Designing a minibinder against the fatty acid-binding protein DegV

The target is the fatty acid-binding protein DegV from Bacillales.

Target sequence: MAKIAVVTDSTAYLTKDIIEKYHIHVVPLAVNFGTRSYREGLDLSTEDFYDMLKVEQELPTTSQPAIGDFVKLYEELAKEYDEAIAIHLSSGISGTMNTSLAAANMVEGIHVEVIDSEIACYAQGFMVIEAAQMVTEGKKLEEIKSRIEWVVKNIKAYFVVDDLSHLHRGGRLNAAQMIVGSILKIKPIIYFQDKKLEPFEKVRTKKKAFERILQLLDGDLKNGGKFKVSVIQGNVIEEAEELLNKIKETYPNVEVNISDFGPVIGVHTGPGTIGITWYRVANDTGSFSGKI

Starting binder sequence: SLLEQLESLKEKIKEINEKYGLFKKYDFDSFDFSDLTEDQLKALIKAMSDFIEAKAKYLESNESDEEYFQKFMSADLIFKLAVVFLFEDDQ

Folding the sequences together gives this model.
Amino acid sequence: MAKIAVVTDSTAYLTKDIIEKYHIHVVPLAVNFGTRSYREGLDLSTEDFYDMLKVEQELPTTSQPAIGDFVKLYEELAKEYDEAIAIHLSSGISGTMNTSLAAANMVEGIHVEVIDSEIACYAQGFMVIEAAQMVTEGKKLEEIKSRIEWVVKNIKAYFVVDDLSHLHRGGRLNAAQMIVGSILKIKPIIYFQDKKLEPFEKVRTKKKAFERILQLLDGDLKNGGKFKVSVIQGNVIEEAEELLNKIKETYPNVEVNISDFGPVIGVHTGPGTIGITWYRVANDTGSFSGKI
Amino acid sequence: SLLEQLESLKEKIKEINEKYGLFKKYDFDSFDFSDLTEDQLKALIKAMSDFIEAKAKYLESNESDEEYFQKFMSADLIFKLAVVFLFEDDQ
């Protein structure tokens, strides 16, 4: 049987326990404050990032991993593994997936399937965990790839940016200052479409935005099947806990956790962002799919 | 006059759209500009201009410069949000 490695980047925001349990190989992106660069999850925690964001005068930037980081990883994996599956944040918002693919094509002795998740955060994380579980079950690479590609097309994620003026801070939204001022009373729901961020719907309040997102979740849950759900939050843990509790009370059999808009994604979404992602787990007999 | 300033701004939006096709996914003729304030019209022009500039810089980098890519992605979202805010009804 081919030995298969599981690879992702740091924007999946997996917990340390999950990474260790499944032996997941994580390549970090970076956050830059001026000339100082911090590897996400290694040099900069999510909590420290949001604390720094409060005091920094200039907006931070982000950097994708260098191709050499992927080449080095795939060369080391080739010593132990026959194959790998690499799952990355959307190619519509970062060059990371294409850099990983280029590196995979440069390395001999391992076959790497590189998958565009077309999303980020724990929605990407769900795909990585599913792939890792299938590896532990002895599934073949082609079957894993086919399943993950189905998840890419069927996973849902919707989120609300709390205050577009945080994107305005530091001059980034100067042109949109009047629009941002008006949008602060209208909380657009944002989602991924064709690998890029899109407005989904215009709503007047954060409360109505969450009601709408929960309505979309309800519509999928009532059609039957098993789902995994994550409440994704950017420095608003208390709001995320309230939303999680509401989901658990309404759907006591749903597996739901809280995850992060971590530093790299948080550069773009800002503090106060909250969202919900969910997908239908496989109807596989004998598979345990409830682990988050 | 204020009326002349408003009509000049509306004409500029029309000219930019004719040159760059920014509303090609939308029925531009269905958009009602008559209720927009001077500040809203200026903000829309700025969002349109920022998107054009960011896209041009990214394309001039042969679609390879990461900073220009991120600025283009941000300007794209801001322009789409401006359209939604100014022209679409609430849910």

All structures and binding effects here are computed estimates, and none has been tested experimentally.

1. Do the binder mutations Asp50 to Met, Ser74 to Gly, Lys80 to Glu and Phe85 to Met together weaken or strengthen the grip on the target? They are predicted to weaken it. In helix 3, Lys80 forms a salt bridge with target Glu198, whereas Glu80 sets one negative charge beside another. Met85 keeps a backbone hydrogen bond to target Lys202 but shifts its side-chain contacts, Gly74 only grazes target His168, and Met50 in helix 2 reaches target Ala176. The charge reversal is a plausible culprit, though no mutation is tested alone. The starting design remains the current lead.

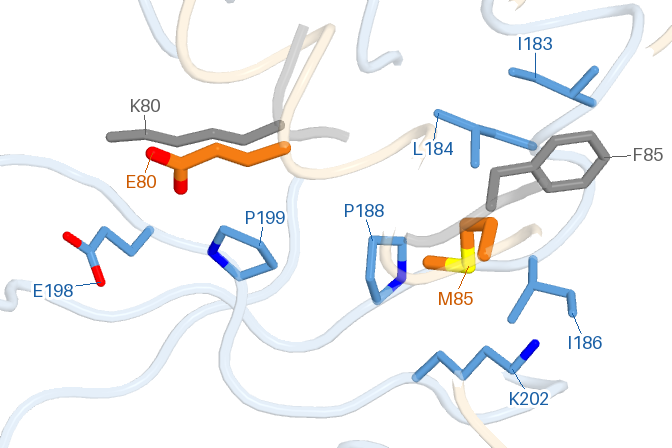
Binder Phe85 to Met and Lys80 to Glu, with old side chains in gray, new ones in orange, and target residues including Ile186, Glu198 and Lys202 in blue. Each close-up shows one of several predicted models, with close polar atoms joined by dashes; only those that persist from model to model count as bonds in the text.

2. Is Phe69 to Leu, in helix 3, a good or a bad idea for binding? A good idea, since predicted affinity rises. Phe69 lies against target Gly92, Ile93 and Ser94, and Leu keeps the Ile93 and Ser94 contacts. Nearby, binder Glu66 trades a hydrogen bond to the backbone of target Gln64 for new ones to Gln64 and Ser94. A smaller hydrophobic residue may let the helix settle better against this loop. Leu69 joins the current lead.

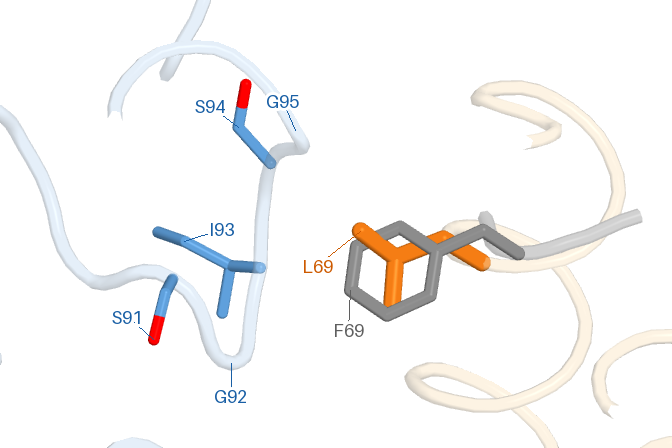
Binder Phe69 to Leu beside target Gly92, Ile93 and Ser94.

3. What is the verdict on Leu81 to Glu: tighter, looser or the same? Far looser, by prediction. Leu81, in helix 3, rests against target Pro188 and Pro199, and with Glu the binder has no reliable modeled placement. Burying a carboxylate against these nonpolar rings probably costs water contacts that nothing repays. Leu81 stays.

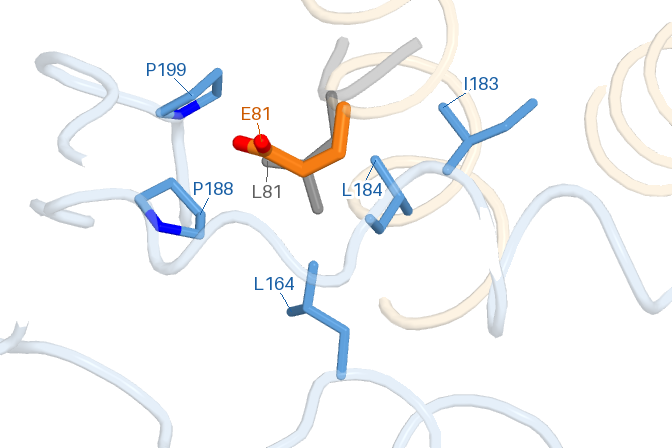
Binder Leu81 to Glu near target Pro188 and Pro199.

4. Should Phe51 to Tyr count as a gain of binding? No, it is predicted to be neutral. Neither ring at this helix 2 position makes lasting contact with the target, so the added hydroxyl has no evident partner there. The current lead keeps Phe51.

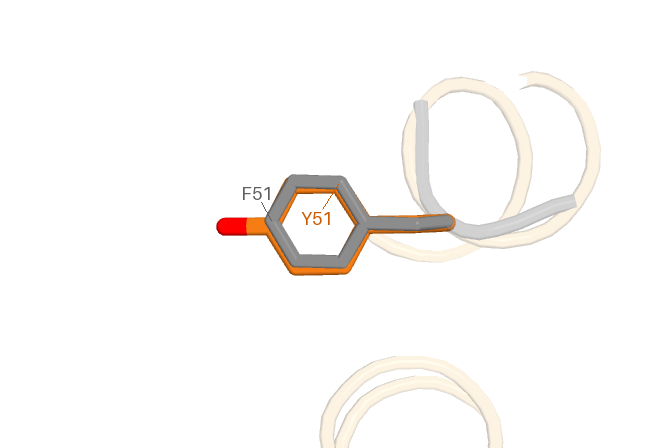
Binder Phe51 to Tyr, with no target residue near enough to draw.

5. Is Leu77 to Asn tolerated without loss of affinity? No, predicted affinity falls sharply. From helix 3, Leu77 meets target Leu167, Leu197 and Glu198, while the Asn variant cannot be placed with confidence. A short polar amide is likely a poor partner for the target's leucines. Leu77 is retained.

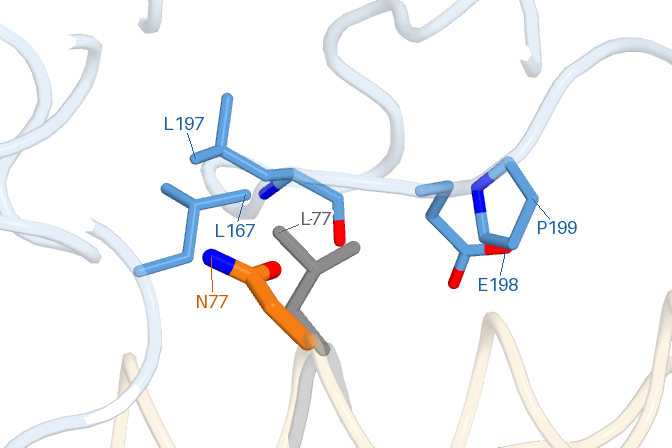
Binder Leu77 to Asn, laid onto the earlier design's pose, with target Leu167, Leu197 and Glu198.

6. What does Glu88 to Leu do to binding? Nothing notable in the prediction. Glu88, in the loop after helix 3, makes a backbone hydrogen bond to target Lys202, which Leu merely brushes. Binder Asp90 gains contact with that lysine and binder Ser74 bonds to the backbone of target Arg169, perhaps compensating. The mutation is not kept.

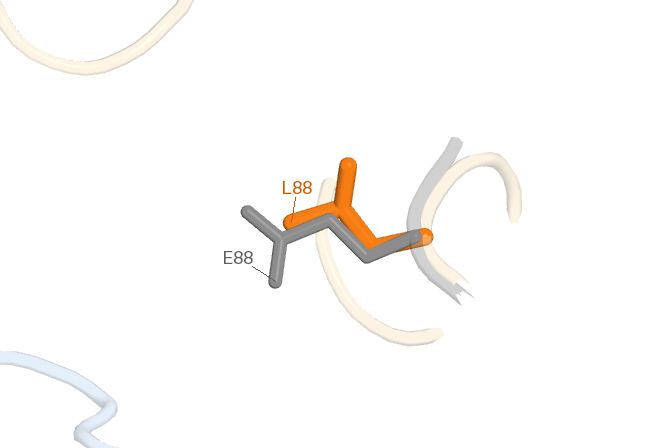
Binder Glu88 to Leu, with no target residue close enough to appear.

7. Does Phe85 to Leu weaken or strengthen the grip? Neither, as the modeled grip is essentially unchanged. Like Phe, Leu touches target Ile183 and Ile186 and keeps the backbone hydrogen bond to target Lys202, while adding contact with Ser182. This hydrophobic patch apparently does not require an aromatic ring. The current lead is unchanged.

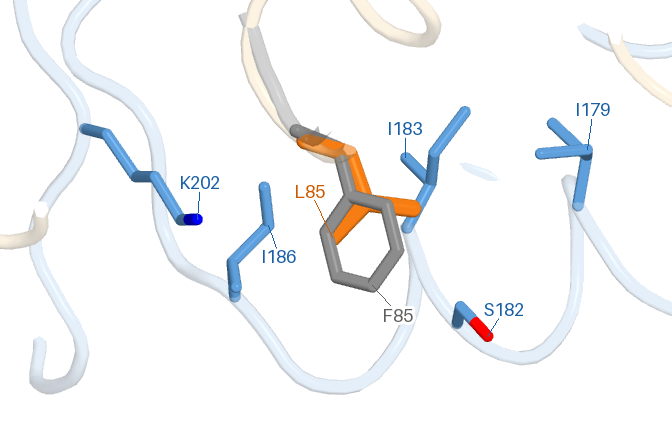
Binder Phe85 to Leu among target Ser182, Ile183, Ile186 and Lys202.

8. Lys46 to Arg, in helix 2: good idea or bad? Neither, really, because predicted binding holds steady. Lys46 lies along target Ala175 and Ala176, and Arg keeps only the Ala176 contact. Both are long and positive, and neither forms a salt bridge here, which may explain the indifference. Arg is not adopted.

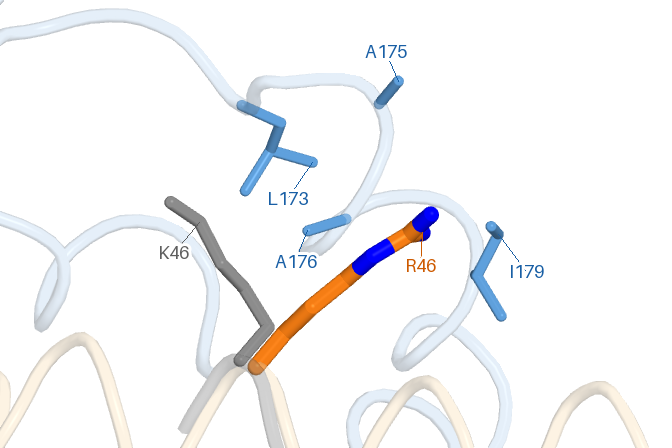
Binder Lys46 to Arg near target Ala175 and Ala176.

9. Is binding tighter, looser or the same with Phe85 to Ile? Tighter, in the model. Ile preserves the contacts with target Ile183 and Ile186 and the backbone bond to Lys202. Elsewhere, binder Asp39 now meets target Ser182, and binder Ile78 meets target Leu167. Since Leu brings no gain, the benefit may come from Ile's branching close to the backbone, though the contacts at position 85 do not explain it. Ile85 enters the current lead.

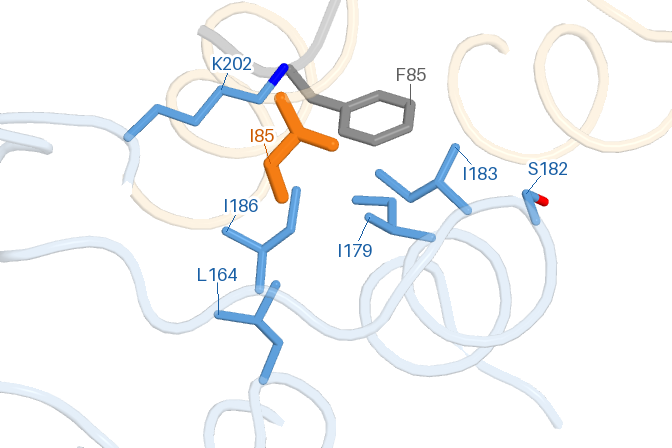
Binder Phe85 to Ile with target Ile179, Ile183, Ile186 and Lys202.

10. Does Phe72 to Leu qualify as a gain-of-binding variant? No, the computed effect is neutral. Phe72, in helix 3, only skims target Lys196, and Leu makes no persistent contact. Binder Asp39 also loses target Ser182, so both contacts seem dispensable. Phe72 remains.

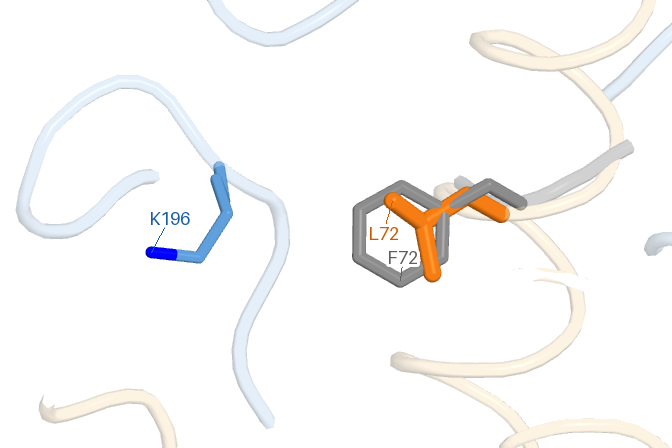
Binder Phe72 to Leu beside target Lys196.

11. Can the binder take Lys42 to Asn, Lys46 to Met, Leu69 to Ile and Asp76 to Asn without losing affinity? Yes, predicted affinity is about unchanged. Position 42 still grazes target Met178, Met46 keeps target Ala175 and Met178 but loses Asn174, and Ile69 meets target Ile93 and Ser94 as Leu does. Asn76 removes a negative charge near target Glu198, but binder Glu66 loses its hydrogen bond to target Gln64. Gains and losses may cancel, and none of these mutations is carried forward.

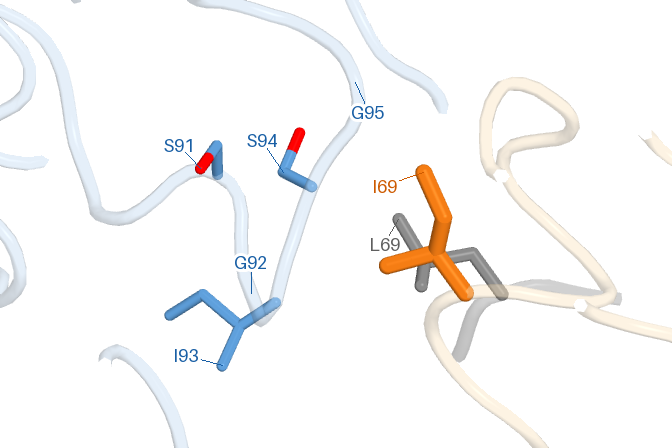
Binder Leu69 to Ile next to target Ile93 and Ser94.

12. What does Glu67 to Gln, in helix 3, do to binding? It is expected to hold steady. Glu67 has no stable target contact, whereas Gln hydrogen-bonds to the backbone of target Thr62. Such a bond may do little more than replace one to water. The current lead keeps Glu67.

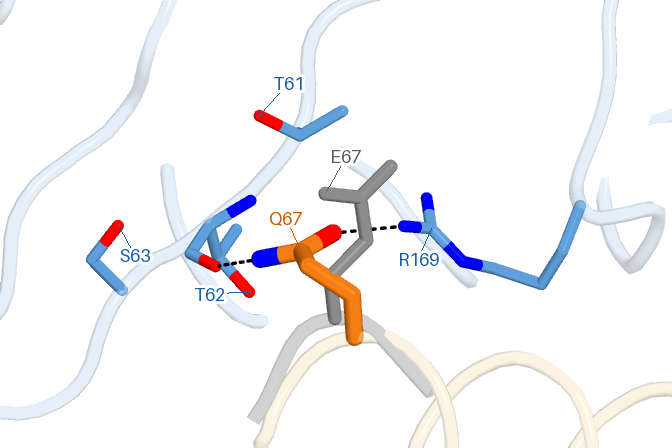
Binder Glu67 to Gln near target Thr62 and Arg169.

13. Would Glu66 to Tyr weaken or strengthen the hold on the target? It weakens the predicted hold. Glu66, in helix 3, hydrogen-bonds to target Gln64, Ser94 and the backbone of Gly95. Tyr spreads across target Thr62, Ser63, Gln64 and Ser94 and bonds to Thr62, but gives up the original bonds. Broader contact seemingly cannot replace a well-placed carboxylate, so Glu66 stays.

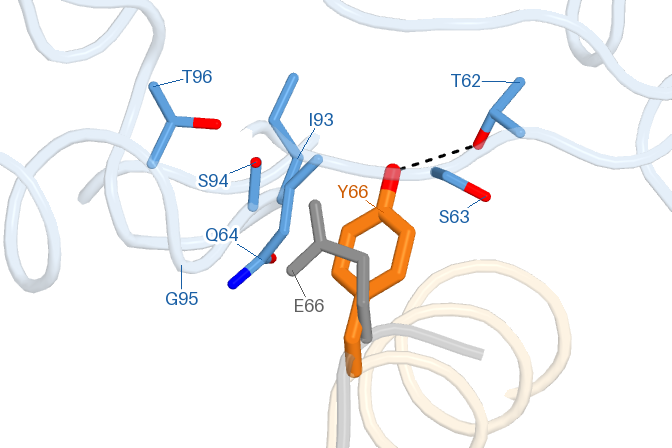
Binder Glu66 to Tyr with target Thr62, Gln64, Ser94 and Gly95.

14. Is Leu77 to Ile a good move or a bad one? Neither, with computed binding about level. Ile keeps target Leu167, Leu197 and Glu198, and exchanges Ile190 for Pro199. Set beside the Asn result, this suggests that hydrophobic character matters more here than exact branching. The current lead retains Leu77.

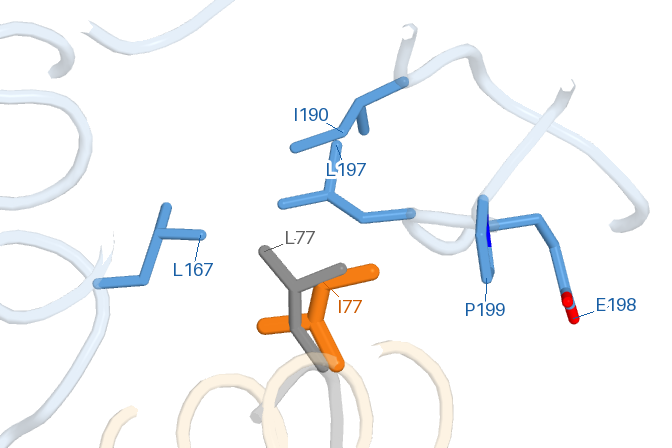
Binder Leu77 to Ile among target Leu167, Ile190, Leu197 and Pro199.

15. And the verdict on Glu66 to Lys: tighter, looser or the same? Much looser, according to the prediction. Lys still touches target Gln64 but loses the hydrogen bonds to Gln64, Ser94 and Gly95. Its ammonium group can only donate hydrogen bonds, and this site probably wants acceptors arranged as Glu presents them. Glu66 is kept.

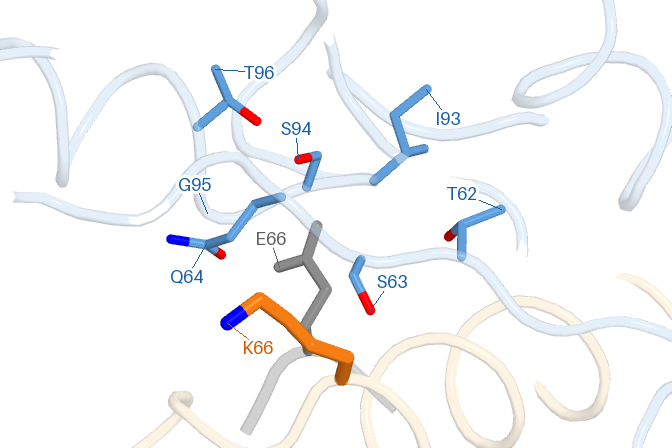
Binder Glu66 to Lys near target Gln64, Ser94 and Gly95.

16. Should Leu69 to Lys be considered a gain of binding? No, it is predicted to lose binding. Lys bonds to the backbone of target Ser91 and still touches Ser94, but leaves Ile93, which Phe, Leu and Ile all contact. Binder Glu66 also loses its bond to target Gln64. A new salt bridge from binder Asp76 to target Lys196 apparently does not repay these losses. Leu69 stays.

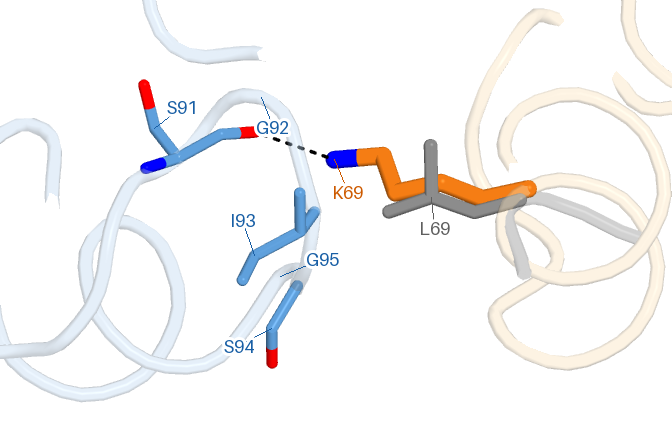
Binder Leu69 to Lys beside target Ser91, Ile93 and Ser94.

17. Are Lys46 to Val, Asp50 to Glu, Lys55 to Arg and Leu86 to Phe tolerated together? Yes, and predicted affinity even improves. Val46 keeps target Ala175 and Met178 and trades Asn174 for Leu173. Phe86, in helix 3, settles against target Ile179, where Leu only brushes Ile183. Position 50 shifts its glancing contact from target Ala175 to Leu173, and position 55 stays clear of the target. Binder Gln40 and Ser74 gain hydrogen bonds to the backbones of target Ser182 and Arg169, respectively. Better hydrophobic contact is a plausible cause, but no single mutation can be credited. All four join the current lead.

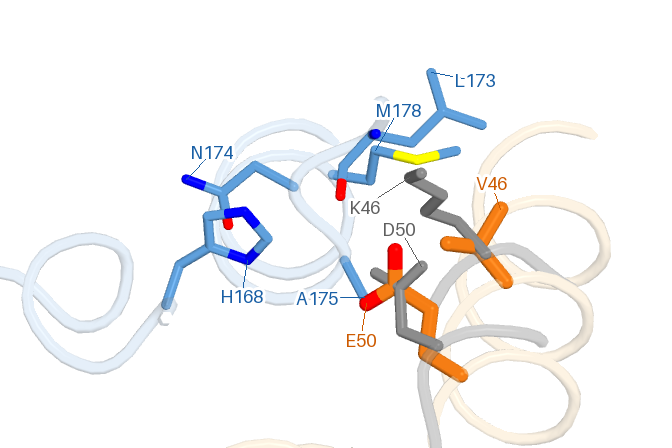
Binder Lys46 to Val and Asp50 to Glu with target Leu173, Ala175 and Met178.

The best design overall carries Val46, Glu50, Arg55, Leu69, Ile85 and Phe86. It is predicted to bind far better than the start, with a confidently modeled interface.

Final binder sequence: SLLEQLESLKEKIKEINEKYGLFKKYDFDSFDFSDLTEDQLKALIVAMSEFIEARAKYLESNESDEEYLQKFMSADLIFKLAVVIFFEDDQ

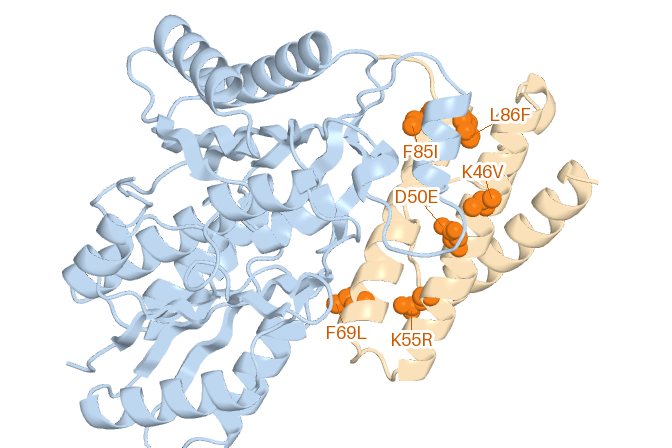
The final complex, with the target pale blue, the binder pale orange and side chains that differ from the start as orange spheres.

What, then, does this target want? The predictions favor a hydrophobic face along binder helix 3: Leu69 against target Ile93, Leu or Ile at 77 against target Leu167 and Leu197, Leu81 against target Pro188 and Pro199, and Ile85 against target Ile183 and Ile186. Val46 and Phe86 extend the nonpolar contact around target Leu173 to Ile179, though they are supported only as part of a group.

Among polar residues, the predictions favor binder Glu66 for its hydrogen bonds to target Gln64, Ser94 and Gly95 and, less certainly, binder Lys80 opposite target Glu198. The binder's tail also holds target Lys202 and Arg204 through Asp90 salt bridges, which no variant tests directly. The substitutions tried at binder positions 51, 67, 72 and 88 make little predicted difference. The changes to avoid are charged or polar side chains at 69, 77 and 81, Tyr or Lys at 66, and probably a negative charge at 80.